# Reading mutations at a nanobody interface with a core-binding domain protein

The target is a core-binding (CB) domain-containing protein from an unclassified Sphingomonas, and the sequence used here may be just one domain of it.

Target sequence: MQANAKGVAAGAGGRFELAFAAQFKGGASQPASALPPPDIRDMTPREMADYGFRLFGEGAIDIHTLHRFRRELIATAGTPAADIKMDFAAQARDRLAHLDEVFEPKSSTSYRSLRRLLDFARS

The binder is a nanobody (VHH), numbered sequentially along its chain rather than by an antibody scheme.

Starting nanobody: QVQLVESGGGLVQAGGSLRLSCAASGFSIKTYNMYWYRQAPGKEREWVAAISYNGGSTEYADSVKGRFTISRDNAKNTVYLQMNSLKPEDTAVYYCYVDYWPDYWGQGTQVTVSA

Structure prediction before any mutation:
């Protein structure tokens, strides 16, 4: 009997996850499976966020890693800047080098989400 | 520590030009898209221009397109905004921005365009 229903959904305001999931449905219906796997070394903020939402909906990444995928889109939302290509892998590697320099714990959310993002770089 | 410092603002008559600079320190801009935003008194901050990490793509808000040009010099770790044909409605504090986790804003530089 799973009696501990006081989990994330209840604590997070009940309806938030439903609204969040509704945002994902349009992305998941695209024929992305007929395309080559995305390469985060050459993606726009919009493409990166769409990929992150798909991975999150599939359970491949957690919410903290999804936020890494979305950050640039949030900064550029509603503007044409969301459609400029960038190299998210080079960016993540540069940030990890900084975290190593300041002895950031490898167990930290910042460190782990950057490492996870790099799992999706094709190299 | 990461820092963005804007300069080049000032008072100019309508129809004039200014060139803003954003000098970055504490990281190399060469892997990051860079952005200009502005905020007029009593208004929300709005995006103005973006340039891709390699300089290959630029985008502009409709209100400045054709008048403003964003550029970058990675060797000097600096981003520029050339502002031509300035109008009174361009009056604002201009900010340089990067998402370097966390995001960073400069302190801003004031641009005032008199009629």
């Amino acid at each position: 009997m799973q009696a501990n229903a006081k989990g994330v959904a209840a604590g997070a305001g009940g309806r938030f996850e439903l609204a969040f999931a509704a945002q994902f449905k349009g992305g998941a219906s695209q024929p992305a499976s007929a395309l080559p796997p995305p390469d985060i070394r050459d993606m726009t903020p919009r493409e990166m966020a769409d990929y992150g939402f798909r991975l999150f909906g599939e359970g491949a990444i957690d919410i903290h890693t999804l936020h890494r995928f979305r950050r640039e889109l949030i900064a550029t939302a509603g503007t044409p800047a969301a459609d400029i290509k960038m190299d998210f892998a080079a960016q993540a590697r540069d940030r990890l080098a900084h975290l190593d320099e300041v002895f950031e714990p490898k167990s930290s959310t910042s460190y782990r989400s950057l490492r996870r993002l790099l799992d999706f770089a094709r190299s | 520590q990461v820092q963005l410092v804007e300069s080049g603002g000032g008072l100019v008559q309508a129809g004039g030009s200014l060139r803003l600079s954003c000098a970055a320190s504490g990281f190399s801009i060469k892997t990051y898209n860079m952005y200009w935003y502005r905020q007029a008194p009593g208004k929300e901050r709005e995006w103005v221009a973006a340039i891709s990490y390699n300089g290959g793509s630029t985008e502009y808000a409709d209100s400045v397109k054709g008048r403003f040009t964003i550029s970058r010099d990675n060797a000097k770790n600096t981003v520029y905004l050339q502002m031509n044909s300035l109008k009174p409605e361009d009056t604002a504090v201009y900010y340089c921005y990067v998402d370097y986790w966390p995001d960073y804003w400069g302190q801003g530089t004031q641009v005032t365009v008199s009629a």

The site on the target combines helical residues, including Arg68, Arg71, Glu72, Ala75, Thr76, Pro80, Ala81, Gln91, Asp94 and Arg95, with loop residues such as Thr79, Ile84, Met86 and Asp87. All structures and outcomes here are computed predictions, with no experiment behind them.

Each design mutates the reference, meaning the best binder so far, and is compared with it. The starting nanobody is the first reference.

## 1. Phe27Leu + Tyr97Arg

The predicted effect of Phe27Leu + Tyr97Arg is negative. The binder's Phe27, in CDR1, has no stable contact with the target, while its Tyr97, in CDR3, rests against target Ala75. The mutant cannot be placed reliably. Arginine may be a poor partner for a small nonpolar residue, but the two mutations cannot be judged separately.

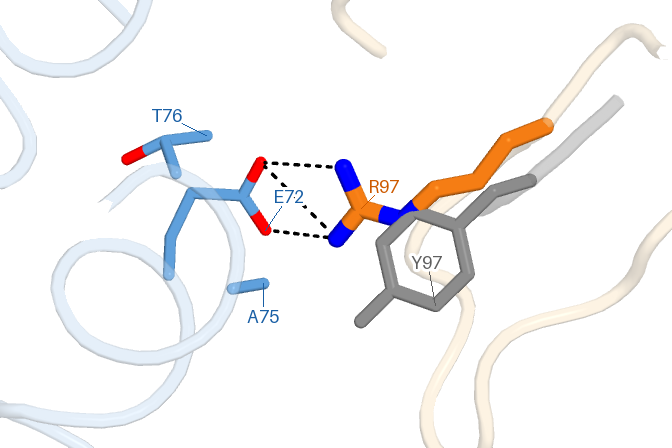
Tyr97Arg near target Glu72, Ala75 and Thr76, with the old side chain in gray, the new one in orange and target residues in blue. Here and below, any dashes link polar atoms that lie close in one sampled model; the description keeps to bonds found in a majority of the models.

## 2. Asp99Phe

Asp99Phe gives a predicted loss. In CDR3, the binder's Asp99 forms a salt bridge with target Arg71 but also lies near the like charge of target Glu72. Phenylalanine removes both the attraction and the repulsion, and no dependable pose emerges. Its ring may be too large for this spot.

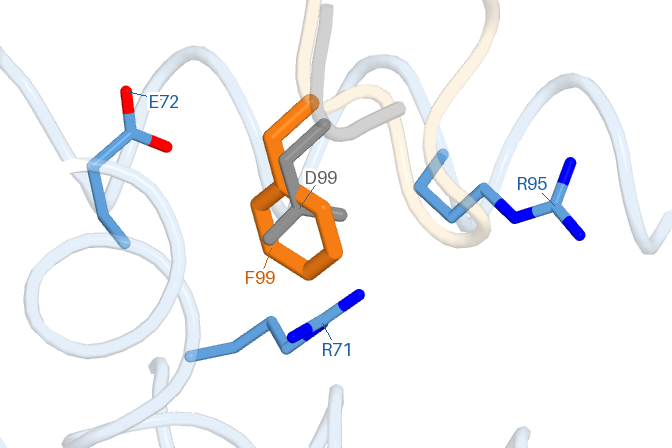
Asp99Phe beside target Arg71, Glu72 and Arg95.

## 3. Tyr32Gly

With Tyr32Gly, the predicted effect is strongly negative. The binder's Tyr32, in CDR1, lies against target Gln91 and Asp94 and hydrogen-bonds to the latter. The mutant's placement is uncertain, perhaps because glycine both removes these side-chain contacts and loosens the loop.

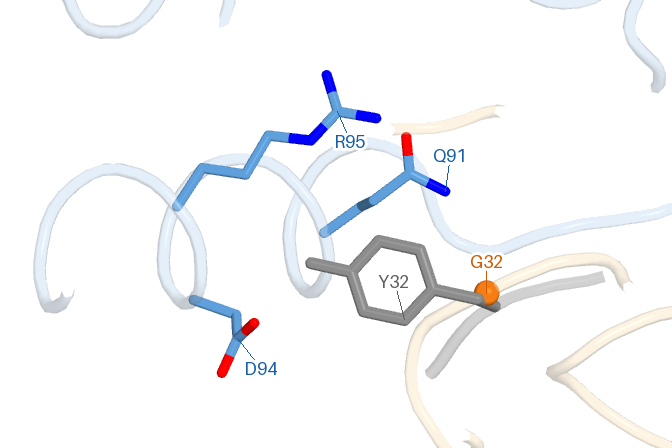
Tyr32Gly laid onto the earlier pose, with target Gln91, Asp94 and Arg95.

## 4. Asp99Asn

Asp99Asn brings a predicted gain. The binder's Asn99 trades the salt bridge for hydrogen bonds to target Arg71, including its backbone, and to target Glu72. A neutral amide of nearly the same size can engage both charges, and relief of the repulsion from Glu72 probably helps. This becomes the reference.

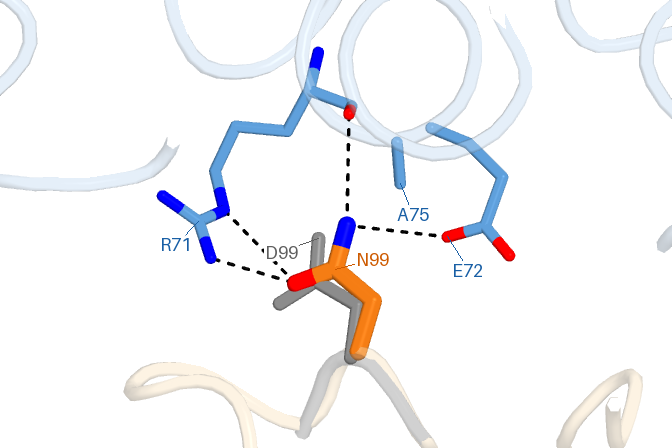
Asp99Asn with target Arg71, Glu72 and Ala75, the old binder laid onto the new pose.

## 5. Gly56Asp

The predicted effect of Gly56Asp is positive. Neither glycine nor aspartate at this CDR2 position touches the target consistently, so the contacts do not explain the result. The reference now carries Asp56 and Asn99.

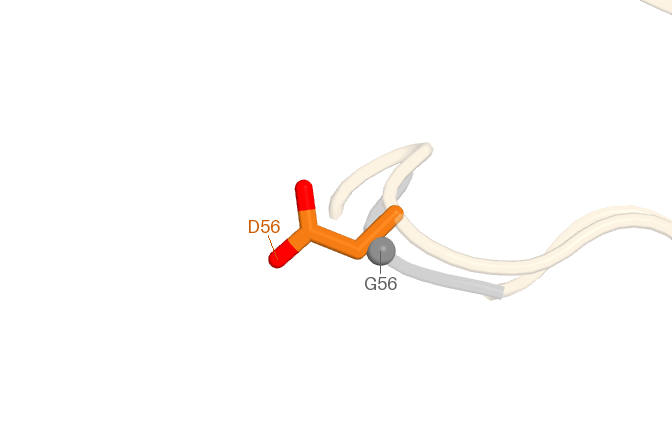
Gly56Asp, with no target residue close enough to be drawn.

## 6. Glu59Leu

A predicted loss follows Glu59Leu. The binder's Glu59, in CDR2, sits against target Pro80 and Ile84, and leucine does the same. Although those partners are nonpolar, a more hydrophobic side chain brings no benefit, and the unchanged contacts leave the loss unexplained.

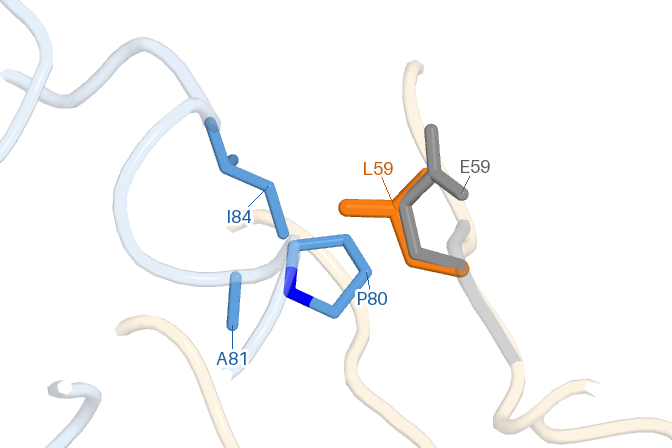
Glu59Leu with target Pro80, Ala81 and Ile84, the old binder laid onto the new pose.

## 7. Asn99His

Asn99His produces a large predicted loss. The binder's Asn99 hydrogen-bonds to target Arg71 and Glu72, whereas the histidine mutant has no trustworthy pose. Histidine can form hydrogen bonds too, so this result, together with phenylalanine's, suggests that a ring fits poorly here.

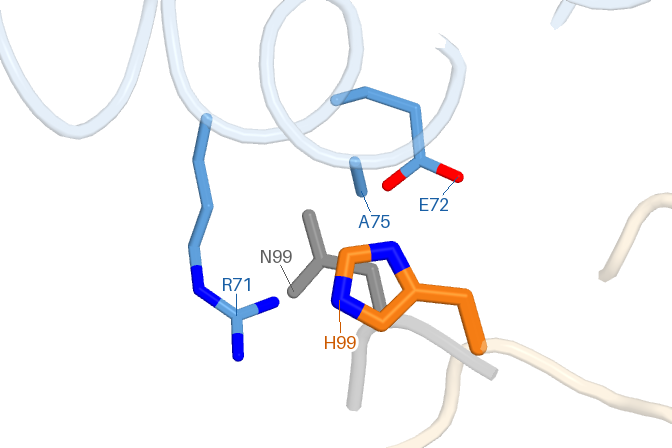
Asn99His beside target Arg71, Glu72 and Ala75.

## 8. Asn33Asp

For Asn33Asp, the predicted effect is sharply negative. The binder's Asn33, in CDR1, contacts target Met86, and the mutant cannot be positioned with confidence. Since the shape barely changes, charge is the likely problem: a carboxylate is costly to bury beside methionine, and target Glu72 is also in the vicinity.

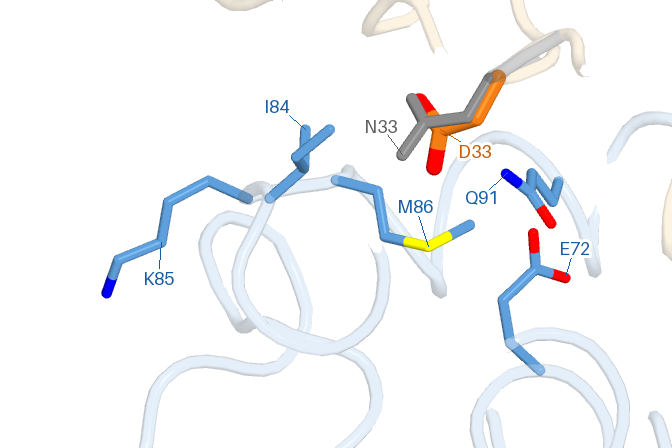
Asn33Asp laid onto the earlier pose, with target Glu72, Ile84, Met86 and Gln91.

## 9. Tyr32Arg + Asn99Val

Together, Tyr32Arg + Asn99Val yield a predicted gain. The binder's Arg32 gives up tyrosine's contacts with target Asp94 but hydrogen-bonds to the side chain and backbone of target Gln91. Its neighbor Thr31 picks up a hydrogen bond to that same Asp94.

At binder position 99, valine replaces hydrogen bonding with packing against target Arg71 and Glu72, whose carbon stems can suit a compact nonpolar group. Neither mutation can be credited alone, and both join Asp56 in the reference.

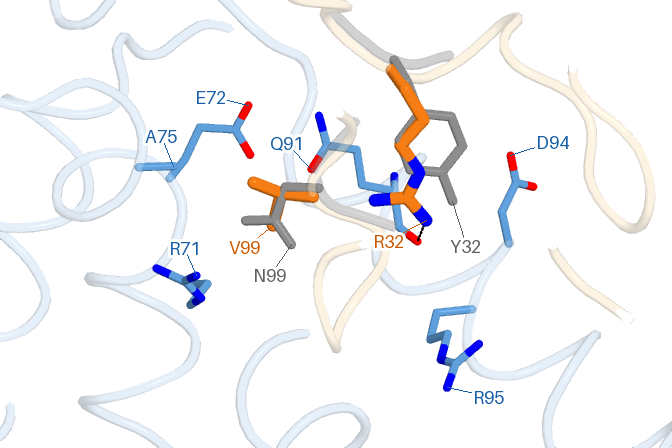
Tyr32Arg + Asn99Val with target Arg71, Glu72, Gln91 and Asp94.

## 10. Trp101Thr

The predicted loss from Trp101Thr is large. In CDR3, the binder's Trp101 lies against target Arg68 and Arg71. Threonine keeps the backbone hydrogen bond to target Arg95 and forms one to Arg68, but the packing disappears. A broad aromatic face suits arginines, and a small hydroxyl-bearing group apparently cannot replace it.

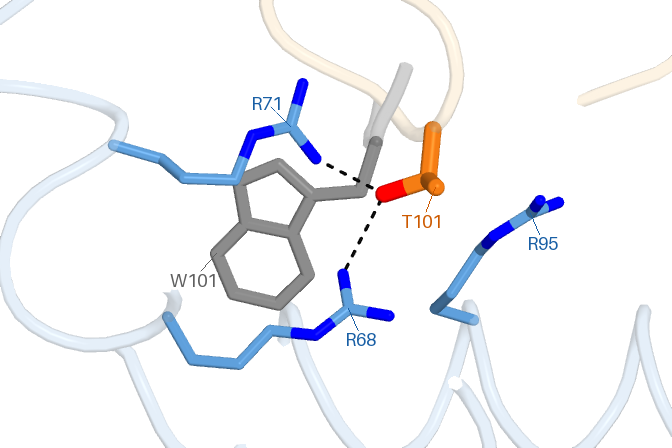
Trp101Thr with target Arg68, Arg71 and Arg95, the old binder laid onto the new pose.

## 11. Asp103Leu

Asp103Leu has a negative predicted effect. In this reference, the CDR3 residue Asp103 forms a salt bridge with target Arg71, which leucine reduces to simple packing. Elsewhere, binder Ala50 gains contact with target Ala81, and binder Tyr35 stops packing against target Glu72. The missing charge pair is the most direct explanation.

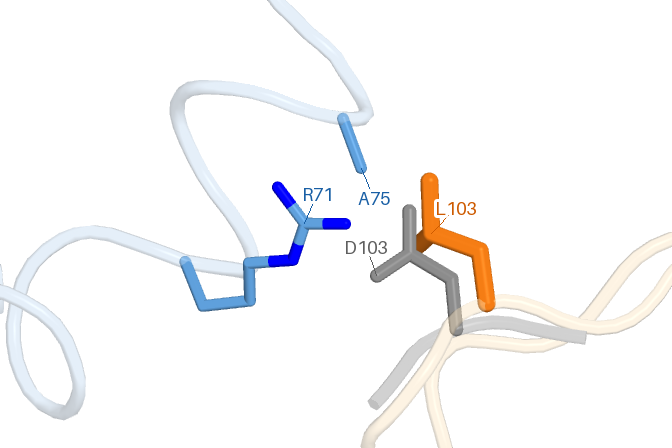
Asp103Leu near target Arg71 and Ala75.

## 12. Tyr100Asn

Tyr100Asn leads to a predicted loss. The binder's Tyr100, in CDR3, leans on target Arg95 and His98, with a backbone hydrogen bond to Arg95. Asparagine only grazes that arginine, and the pose shifts.

Binder Arg32 gains a salt bridge with target Asp94, but it and Thr31 each lose a hydrogen bond involving target Gln91. The aromatic ring seems to help hold the binder in position.

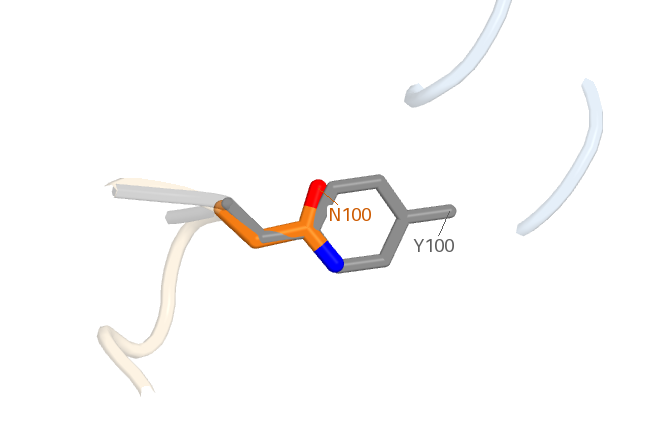
Tyr100Asn, the old binder laid onto the new pose, with no target residue close enough to be drawn.

## 13. Arg32Leu

Arg32Leu is predicted to be roughly neutral. Leucine still touches target Gln91 but cannot make arginine's hydrogen bonds. Binder Thr31 also loses its backbone bond to Gln91, while binder Ala50 gains contact with target Ala81. Arginine's charge and hydrogen bonds therefore look dispensable. The reference keeps Arg32.

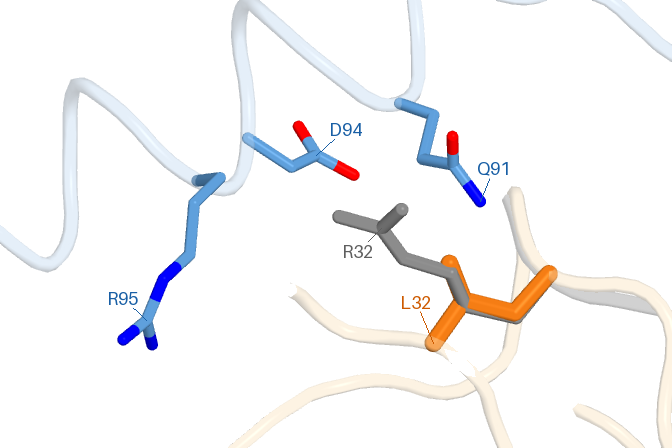
Arg32Leu beside target Gln91, Asp94 and Arg95.

## 14. Arg32Ser

The predicted effect is positive for Arg32Ser. Serine retains a hydrogen bond to target Gln91 with much less bulk. Binder Thr31 loses its backbone bond to that glutamine, but the backbone of binder Val99 gains one, and binder Tyr100 bonds to the backbone of target Asp94.

The smaller side chain may let CDR3 settle closer to the helix. The new reference carries Ser32, Asp56 and Val99.

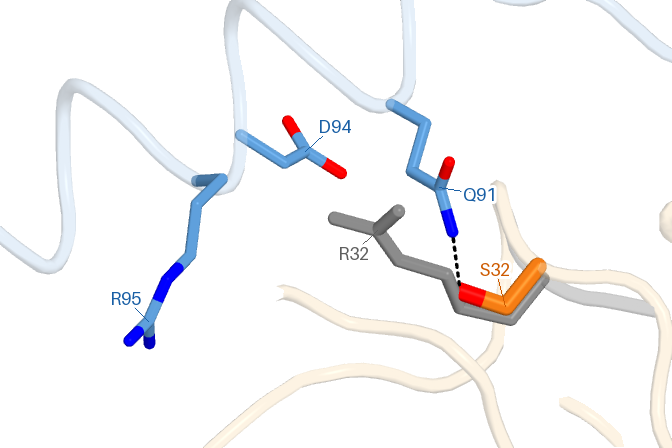
Arg32Ser beside target Gln91, Asp94 and Arg95.

## 15. Tyr35Lys + Pro102Lys

Tyr35Lys + Pro102Lys results in a large predicted loss. The binder's Tyr35, in CDR1, hydrogen-bonds to target Glu72 and fits against Glu72, Thr76 and Ala81. Lysine makes a salt bridge with Glu72 and still touches Thr76, but loses the other packing. In CDR3, Pro102 only brushes target Arg95, as Lys102 does target Arg71.

Binder Trp101 gains contacts with target His98 and Leu99, yet the hydrogen bonds to target Gln91 from binder Ser32 and Val99 vanish. Either mutation could be responsible, and the new salt bridge does not compensate.

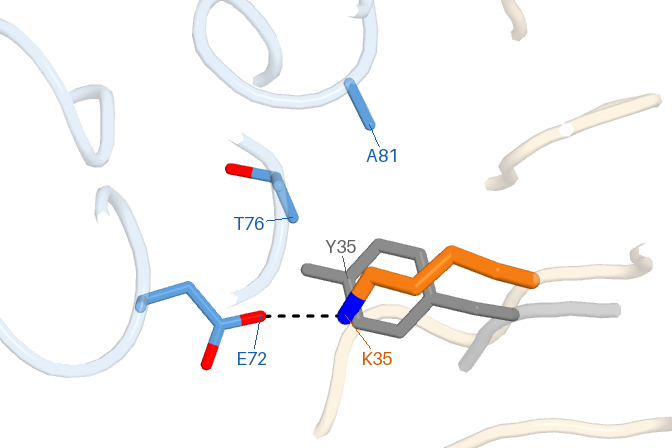
Tyr35Lys with target Glu72, Thr76 and Ala81.

## 16. Tyr35Gly

On its own, Tyr35Gly has a strongly negative predicted effect. Glycine removes the ring that spans target Glu72, Thr76 and Ala81, along with the hydroxyl that bonds to Glu72, and no reliable pose remains. This suggests that the binder's Tyr35 is an anchor.

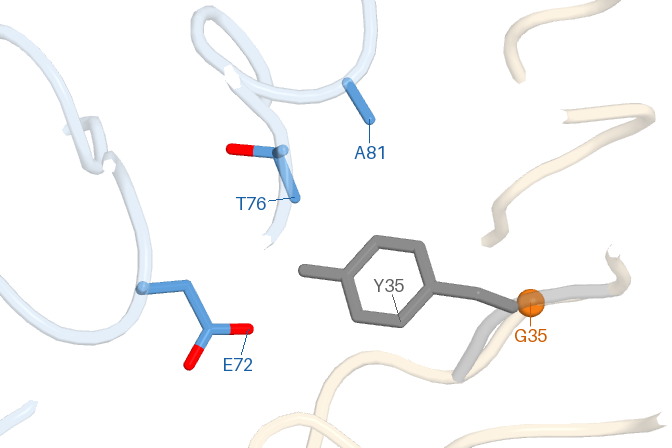
Tyr35Gly laid onto the earlier pose, with target Glu72, Thr76 and Ala81.

## 17. Ser32Gly + Ser52Thr

A steep predicted loss comes with Ser32Gly + Ser52Thr. The binder's Ser32 hydrogen-bonds to target Gln91, while its Ser52, in CDR2, has only marginal contact with target Ile84 and Lys85. The mutant's pose is unresolved. Glycine at position 32 also fares badly in design 3, making it a plausible cause, though threonine may contribute.

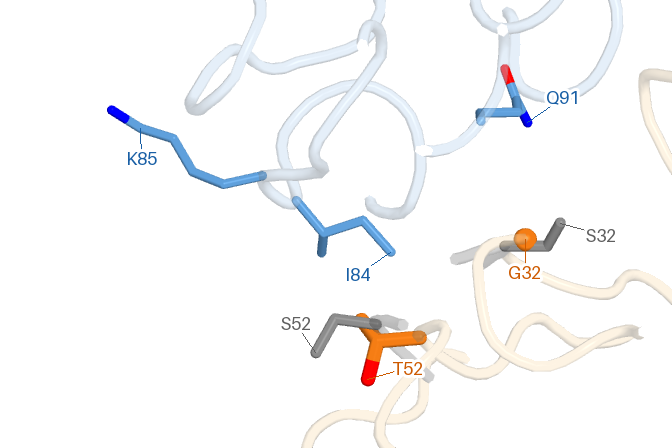
Ser32Gly + Ser52Thr near target Ile84, Lys85 and Gln91.

## 18. Ser32Tyr + Asn33His

The predicted effect of Ser32Tyr + Asn33His is markedly negative. The restored tyrosine touches target Gln91 without serine's hydrogen bond. Histidine keeps asparagine's contact with target Met86, and adds packing and a hydrogen bond at target Ile84, the latter to its backbone.

However, binder Tyr35 and Trp47 both lose contact with target Ala81, as binder Thr31 does with target Gln91. The adjacent rings may prop the interface apart, though their separate effects are unknown.

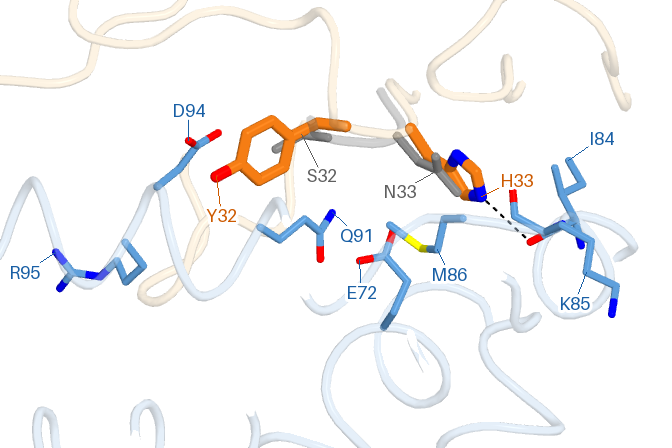
Ser32Tyr + Asn33His with target Ile84, Met86, Gln91 and Asp94.

## 19. Glu59Lys + Pro102Tyr

Glu59Lys + Pro102Tyr gives a predicted loss. Lysine keeps glutamate's contacts with target Pro80 and Ile84, and tyrosine exchanges proline's faint contact with target Arg95 for one with target Arg71.

The pose shifts, bringing binder Trp101 against target Leu99 but breaking hydrogen bonds from binder Ser32, Tyr37 and Tyr100 to target Gln91, Ala75 and Asp94, respectively. Removing proline may reshape CDR3, but the charge reversal could matter as well.

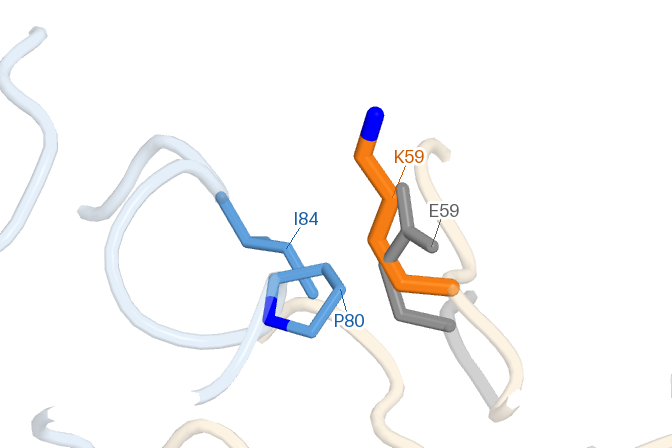
Glu59Lys beside target Pro80 and Ile84.

## The best design and what the target favors

The best binder is design 14, which differs from the start by Tyr32Ser + Gly56Asp + Asp99Val. It shows a large predicted gain over the starting nanobody, and its interface is modelled with confidence.

Final sequence: QVQLVESGGGLVQAGGSLRLSCAASGFSIKTSNMYWYRQAPGKEREWVAAISYNGDSTEYADSVKGRFTISRDNAKNTVYLQMNSLKPEDTAVYYCYVVYWPDYWGQGTQVTVSA

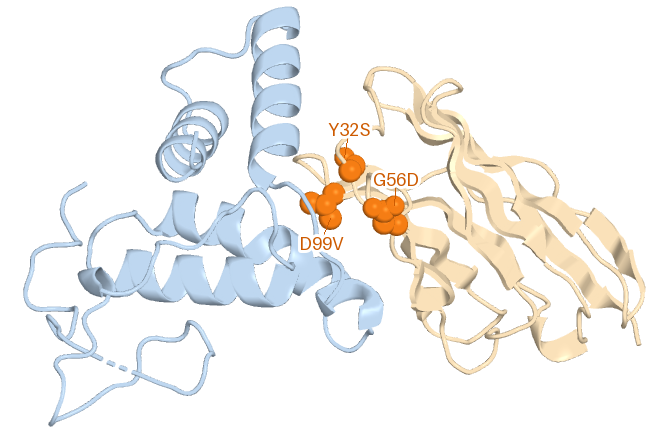
The whole final complex, with the target in pale blue, the binder in pale orange and the side chains that differ from the start as orange spheres.

The predictions favor aromatic side chains at three binder positions: Tyr35 across target Glu72, Thr76 and Ala81; Tyr100 along target Gln91, Asp94 and Arg95; and Trp101 against target Arg68, Arg71 and Arg95. Binder Trp47 and Tyr37, both in the framework, add contacts around target Pro80 and Ala75, although neither is tested by mutation.

Between these anchors, modest size is preferred. Binder position 99, facing target Arg71 and Glu72, suits a compact, uncharged residue such as asparagine or valine, while position 32 does best with serine bonding to target Gln91. Acidic residues are favored at binder position 103, which pairs with target Arg71, and, for reasons the contacts do not reveal, at 56 and 59.

The predictions argue against rings at binder position 99, glycine at 32 or 35, a negative charge at 33, and trading aromatic packing for a lone polar contact. A new salt bridge or hydrogen bond is worth having only if the rest of the modelled interface stays in place.